The starting design is a nanobody that sits with its CDR2 and CDR3 against strands and loops of a multi-ubiquitin domain-containing protein from Mesorhizobium. All structures and effects on binding described here are computed predictions, not laboratory measurements.

Target: MAKEDHPKFSINIDGVHIEATSESMTGAELKQLAAKDQQYQLFLEGHGHDADRQIGDNEAVTLKNGMHFYTVPPATFG

Starting design: EVQLVESGGGLVQPGGSLRLSCAASGFTSDIKSVGWFRQAPGQEREFVALIILSVDIADYSDSARGRFTISRDNAKNTVYLQMNSLKPEDTGVYFCAASSYASSTLVENYDYWGQGTQVTVSS

Co-folded model of the target and the binder:
């Protein structure tokens, strides 16, 4: 039964708006949803005084409207 | 008010180097990244490099990676683009820009722009 009656979450990854239909997604799933290279690291932006948080590939995130994520290349010098 | 002023452009031979500067002022807490874009005559602005201010991590276009380095000096509110091994195809106007997105290569996601500085690499 494939219905469009479950909630949608409006999130942003690397400046691209995405409508997610799952309330919980892992870091790997979020990168796949945004068509990002899995070697990149995913971060969730902090709000106000909260620091940004790195999201592991297997770490589940409970999605909320207005979440902003970004990706960074693998750690390098310089 | 947010202001960005580029400098350091000029004429250089292929293989040469230039360092561009972007003096920034008036940043609000919602500014998350600074990027460099370039535009050749008759072309659209294209992404060159960005730095994510919260984590101080850089990302680059394929054409810039390995040759260009973006960095910043927080004490002087200045972002730099060190350009090495310059090629004629690097010729264009280079713009500094600021975004409320931490990591975006899309021109439309940058709300504040400098006036640009000309870089010319002689063929």
């Amino acid at each position: 039964m494939a219905k469009e009656d479950h909630p949608k979450f409006s999130i942003n990854i690397d400046g691209v708006h995405i409508e997610a239909t799952s309330e919980s997604m892992t870091g790997a799933e979020l990168k796949q949803l945004a068509a990002k290279d899995q070697q990149y690291q995913l971060f969730l932006e902090g709000h106000g005084h909260d620091a940004d948080r790195q999201i592991g590939d297997n770490e589940a995130v409970t999605l909320k409207n207005g979440m902003h994520f970004y990706t960074v290349p693998p750690a390098t010098f310089g | 008010e947010v202001q960005l002023v580029e400098s350091g452009g000029g004429l250089v031979q292929p293989g040469g180097s230039l360092r561009l500067s972007c003096a920034a002022s008036g940043f609000t807490s919602d500014i998350k990244s600074v990027g460099w874009f370039r535009q050749a005559p008759g072309q659209e602005r294209e992404f060159v490099a960005l730095i994510i201010l919260s984590v101080d991590i850089a990302d680059y276009s394929d054409s810039a990676r390995g040759r260009f380095t973006i960095s910043r000096d927080n004490a002087k509110n200045t972002v730099y683009l060190q350009m090495n091994s310059l090629k004629p195809e690097d010729t264009g106007v280079y713009f500094c820009a600021a975004s409320s997105y931490a990591s975006s290569t899309l021109v439309e996601n940058y709300d504040y722009w400098g006036q640009g500085t000309q870089v010319t690499v002689s063929s």

Numbering is sequential along each chain, not by an antibody scheme. In CDR2, Ile52 rests on target Tyr70 and Val72, Ser54 hydrogen-bonds to target Asp52 and Tyr70, and Ile57 and Asp59 meet target Val72 and Pro73, respectively. In CDR3, Tyr101 covers target Asn12, Gly15 and His68, Ala102 lies against target Tyr70, and Asn109 hydrogen-bonds to the backbone of target Gly15. Each variant is made from, and compared with, the best binder so far, called the template.

Ile52 to Pro with Ser54 to Thr is predicted to weaken binding sharply. Both original residues touch target Tyr70, and the variant cannot be placed reliably. Proline may distort CDR2, but the two effects cannot be separated.

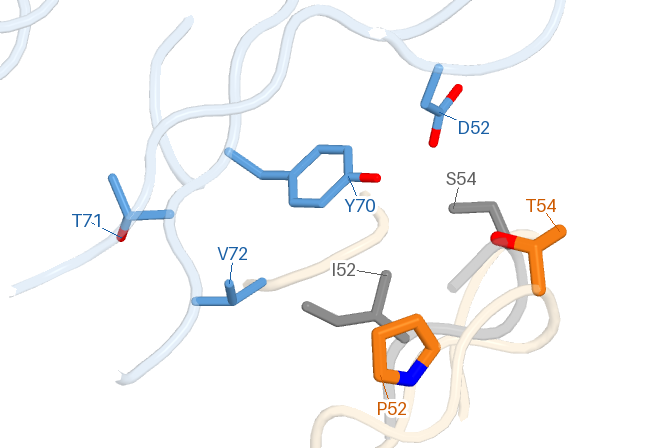
Ile52 to Pro and Ser54 to Thr are overlaid on the template's pose, with old side chains gray, new ones orange, and target Asp52, Tyr70 and Val72 blue. Dashes in these pictures mark polar contacts in a single prediction; a bond that most other predictions lack is treated as absent in the text.

For Tyr101 to Ser, predicted binding is much lower, and no dependable pose emerges. Serine is probably too small to replace a ring that spans target Asn12, Gly15 and His68.

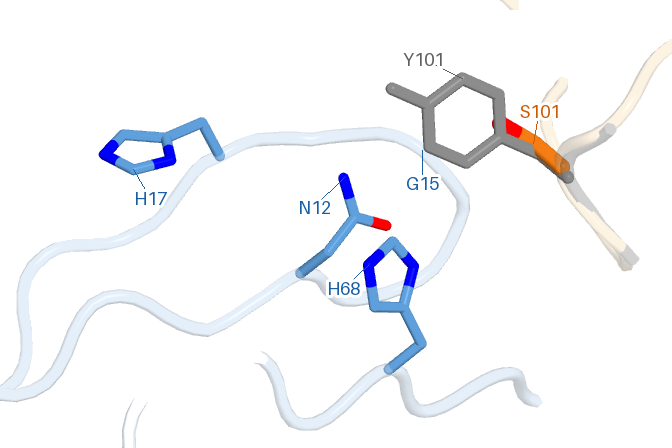
Tyr101 to Ser is shown with target Asn12, Gly15 and His68.

The variant combining Ala58 to Val and Ser103 to Lys is expected to bind far less avidly than the template. Both original residues only graze the target, and with the new pose uncertain, contacts do not explain the loss.

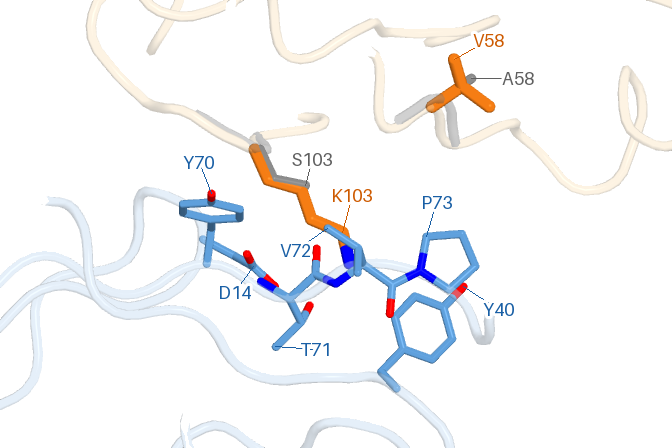
Ala58 to Val and Ser103 to Lys are overlaid on the template's pose near target Asp14, Thr71 and Pro73.

The model estimates that Ser54 to Lys with Ile57 to Val greatly boosts binding. Lys54 trades serine's hydrogen bonds for packing and a salt bridge with target Asp52. Val57 touches target Pro73 as well as Val72, while binder Ile52 loses its contact with Val72. Charge pairing with the acidic loop is a plausible cause, though neither substitution is tested alone. This variant becomes the template.

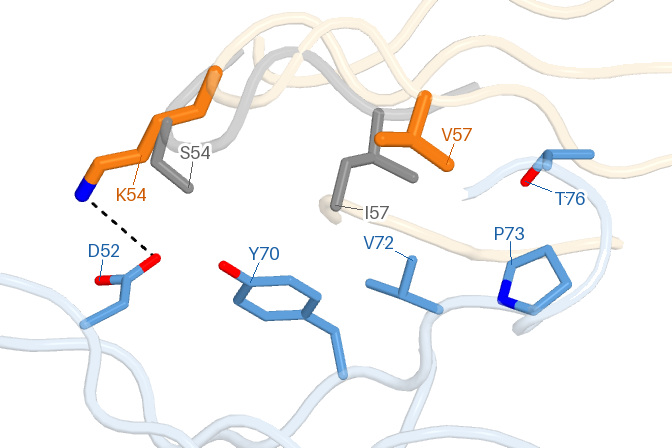
Ser54 to Lys and Ile57 to Val appear with target Asp52, Val72 and Pro73.

Ala58 to Asn weakens predicted binding. Either residue merely brushes target Pro73, so the contacts offer no explanation.

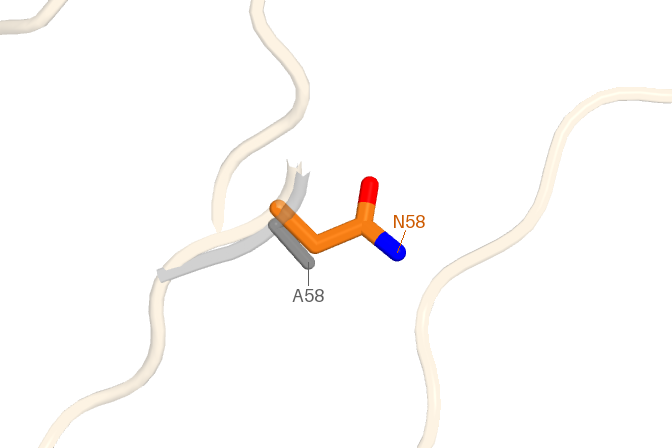
Ala58 to Asn is shown with no target residue near enough to draw.

For Ser103 to Arg, computed binding is higher. In the current template, serine hydrogen-bonds to the backbone of target Thr71. Arginine also bonds to Thr71, lies against it and target Asp14, and forms a salt bridge with Asp14. These gains apparently outweigh the like charge of nearby target Lys36, and Arg103 is carried forward.

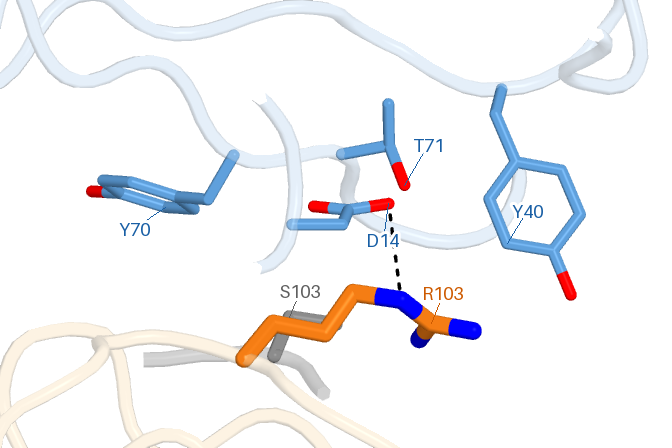
Ser103 to Arg is shown beside target Asp14 and Thr71.

The variant with Lys54 to Ser and Arg103 to Gly is expected to bind much less avidly. Ser54 recovers its hydrogen bonds to target Asp52 and Tyr70, but the salt bridges to target Asp52 and Asp14 disappear, as does one between binder Lys32 and target Glu45. The combined loss suggests that charge pairing matters on this surface.

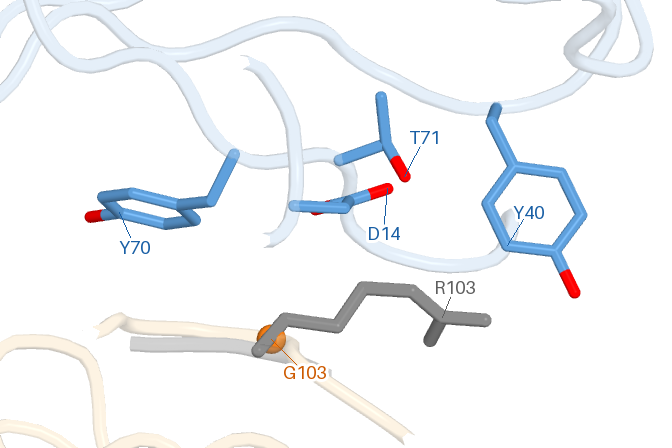
Arg103 to Gly appears with target Asp14 and Thr71.

By the model's estimate, Val55 to Tyr diminishes binding. Valine hardly reaches target Tyr70 and Val72, whereas tyrosine leans on target Asp52 and hydrogen-bonds to its backbone. Meanwhile, binder Arg103 gains a backbone hydrogen bond with target Gly15 but lets go of target Thr71. A local gain in CDR2 may thus carry a greater cost in CDR3.

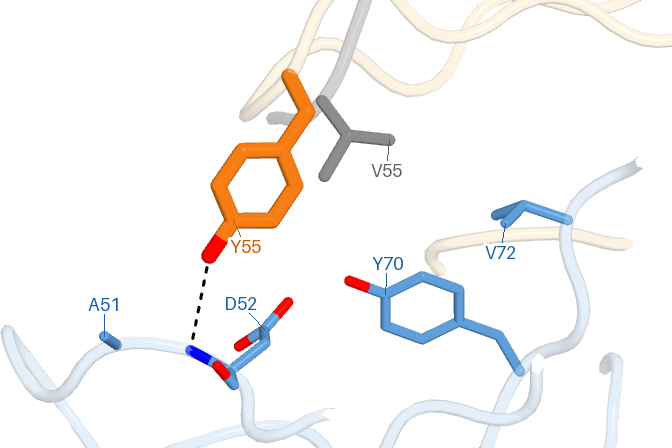
Val55 to Tyr is shown with target Asp52, Tyr70 and Val72.

Tyr101 to His is predicted to weaken binding. Histidine keeps the contact with target Gly15 but loses target Asn12 and His68. As with serine here, a smaller side chain seems unable to cover the patch.

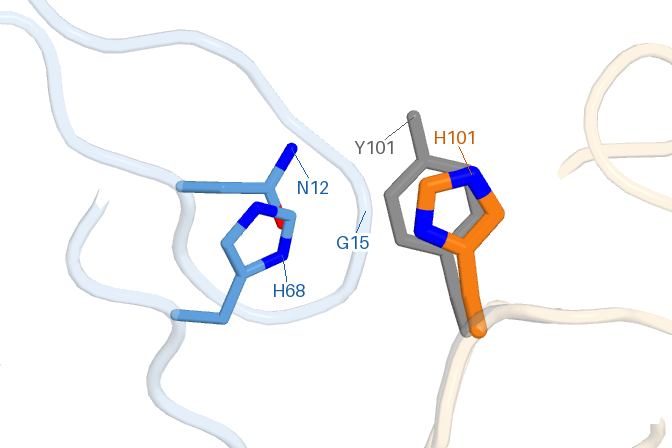
Tyr101 to His appears beside target Asn12, Gly15 and His68.

For Ser104 to Asp, modelled binding is far lower, with no reliable placement. Serine sits at the edge of target Asp14 and Gly15, where aspartate could bring both crowding and charge repulsion.

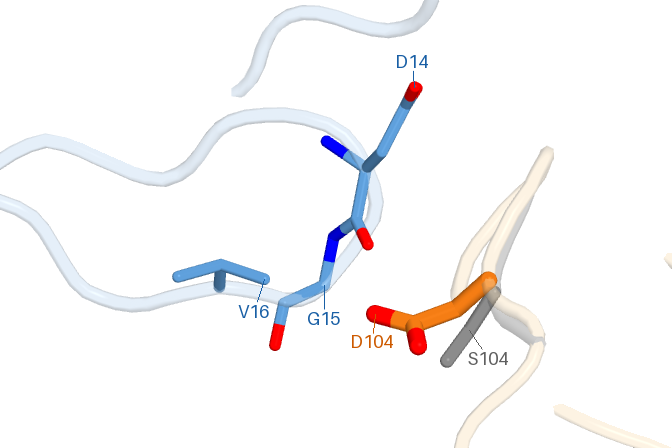
Ser104 to Asp is overlaid on the template's pose near target Asp14, Gly15 and Val16.

The variant pairing Asp59 to Ile with Asn109 to Ser is expected to bind far less avidly. In the template, Asp59 hydrogen-bonds to target Tyr40 and lies against it and Pro73, while Asn109 bonds to the backbone of target Gly15. The variant has no convincing pose, and losing either polar interaction could be responsible.

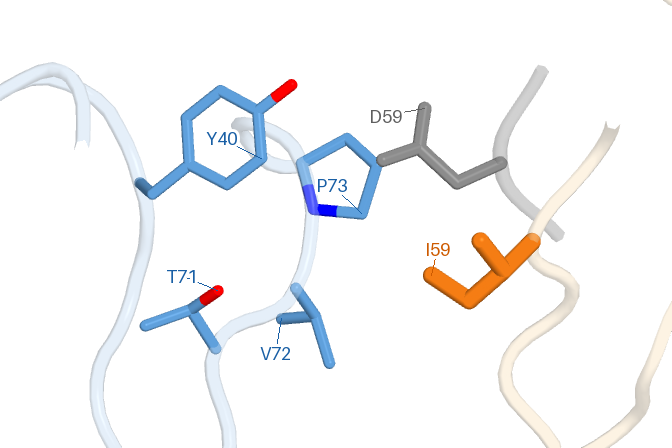
Asp59 to Ile is shown with target Tyr40 and Pro73.

The model estimates that Ala102 to Gly greatly diminishes binding, and it cannot settle on a complex. Glycine removes the methyl group resting on target Tyr70 and may also loosen CDR3.

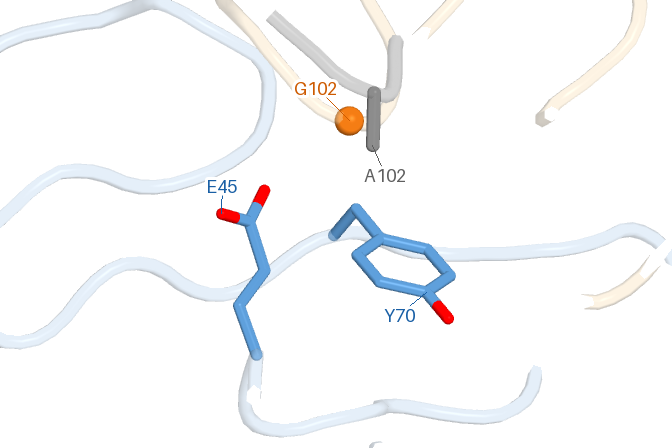
Ala102 to Gly appears with target Glu45 and Tyr70.

Arg103 to Leu sharply weakens predicted binding and leaves the pose unresolved. Leucine's side chain can form neither the salt bridge to target Asp14 nor a hydrogen bond to target Thr71, so it probably suits this polar site poorly.

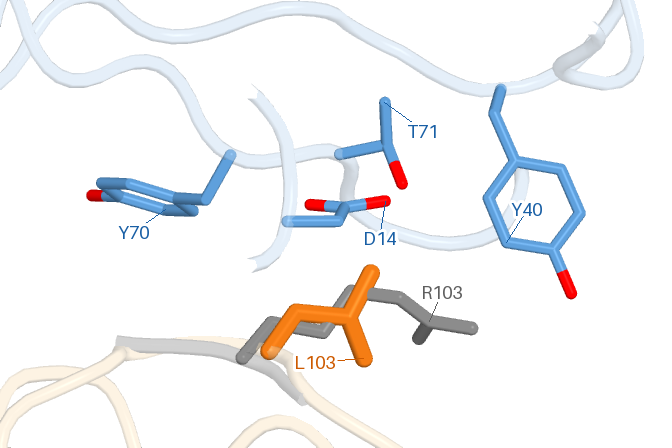
Arg103 to Leu is overlaid on the template's pose near target Asp14 and Thr71.

For Ala58 to Gly, predicted binding is higher. The position still only skims target Pro73, but binder Ile52 regains its contact with target Val72. Glycine may let CDR2 settle more comfortably, which would fit the poorer results of variants with larger residues here. Gly58 joins the template.

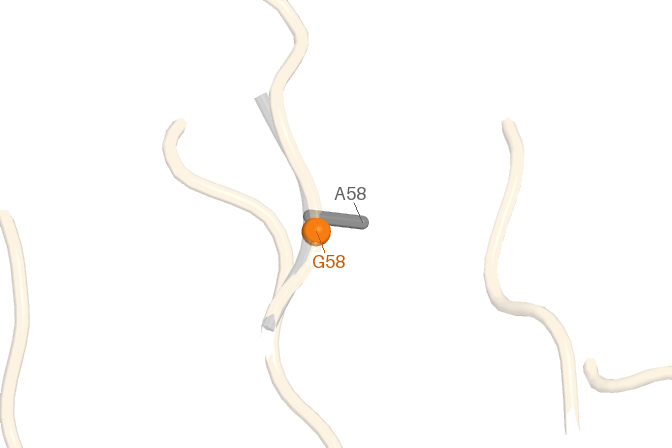
Ala58 to Gly is shown with no target residue within drawing range.

The Lys54 to Tyr variant is expected to bind much less avidly than the template. Tyrosine lies against target Ala51 and Asp52 but cannot form the salt bridge. Elsewhere, new contacts appear with target Phe43, Glu45 and Gly46, while binder Lys32 loses its salt bridge to Glu45, binder Ile52 leaves target Val72, and binder Asp59 loses its hydrogen bond to target Tyr40. The new contacts apparently do not compensate.

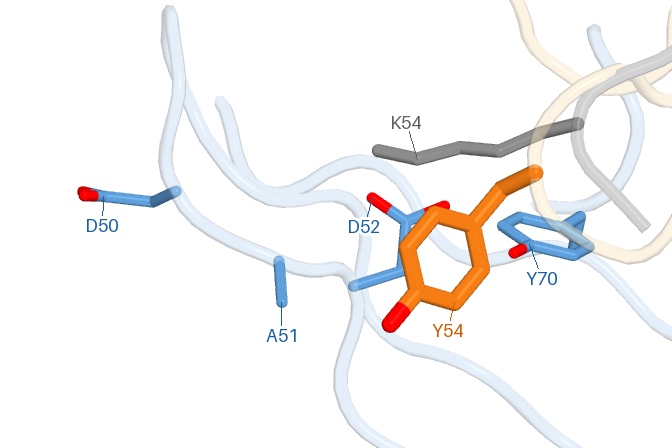
Lys54 to Tyr appears beside target Asp50, Ala51 and Asp52.

By the model's estimate, Ser104 to Ile greatly diminishes binding, and no trustworthy pose results. Serine makes only glancing contact with target Asp14 and Gly15. Since acidic and hydrophobic replacements both fare badly, limited room or loop shape may be the constraint.

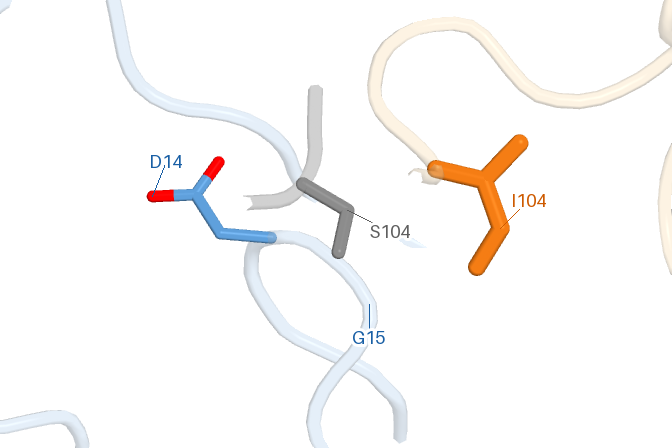
Ser104 to Ile is shown with target Asp14 and Gly15.

Arg103 to His has essentially no effect on predicted binding. Histidine touches and hydrogen-bonds to target Asp14, giving up the salt bridge and the contacts with target Thr71, while binder Tyr101 loses target His68. A polar partner for Asp14 therefore seems sufficient, even without a salt bridge. The template keeps Arg103.

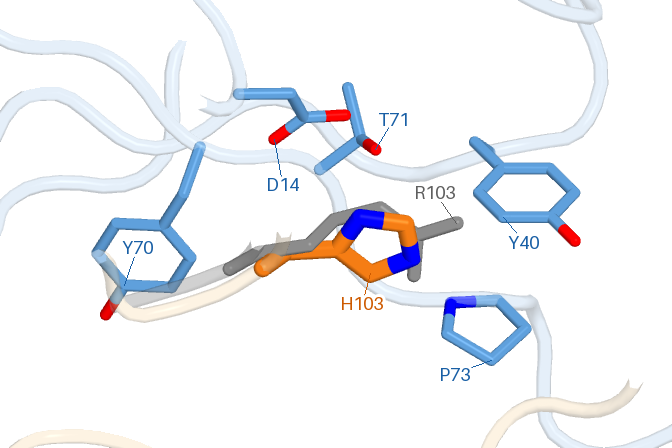
Arg103 to His appears with target Asp14, Tyr40 and Thr71.

For Ala102 to Leu, computed binding is far lower, and the placement is uncertain. Leucine probably overfills the space where alanine meets target Tyr70. Together with the glycine result, this suggests a close fit around a methyl group.

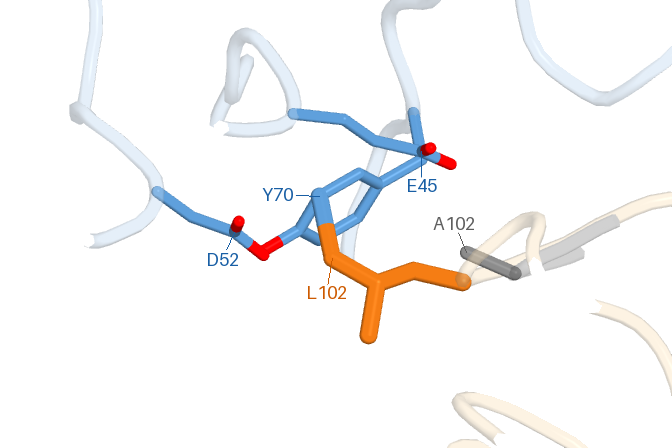
Ala102 to Leu is shown with target Glu45, Asp52 and Tyr70.

The best design overall carries Ser54 to Lys, Ile57 to Val, Ala58 to Gly and Ser103 to Arg. It is predicted to bind far better than the starting design, and its interface is modelled with confidence.

Final design: EVQLVESGGGLVQPGGSLRLSCAASGFTSDIKSVGWFRQAPGQEREFVALIILKVDVGDYSDSARGRFTISRDNAKNTVYLQMNSLKPEDTGVYFCAASSYARSTLVENYDYWGQGTQVTVSS

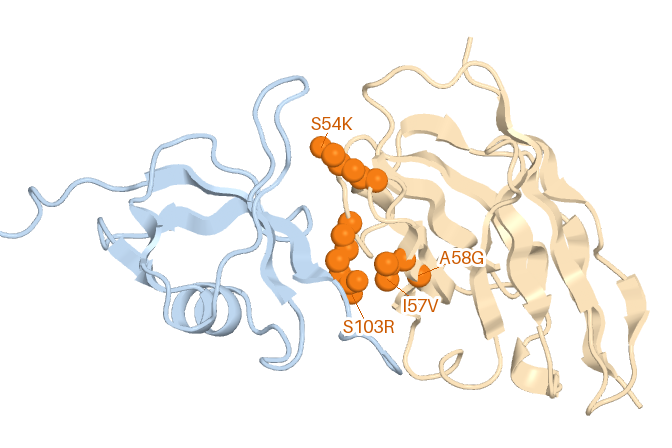
The final complex is shown with the target pale blue, the binder pale orange, and side chains that differ from the start as orange spheres.

Against this target, the predictions favor a binder that pairs with the acidic loop residues: Lys54 with target Asp52, Lys32 with target Glu45, and arginine or histidine at 103 with target Asp14. They also favor closely sized packing, with the broad ring of Tyr101 across target Asn12, Gly15 and His68, the small Ala102 on target Tyr70, and aliphatic Ile52 and Val57 around target Val72. Binder Asp59 and Asn109 supply hydrogen bonds to target Tyr40 and Gly15, although their separate contributions are untested. At the binder's margins, glycine is preferred at 58 and serine at 104. The predictions argue against larger side chains at 58, 102 or 104, smaller ones at 101 or 102, tyrosine at 54 or 55, and a purely hydrophobic residue at 103.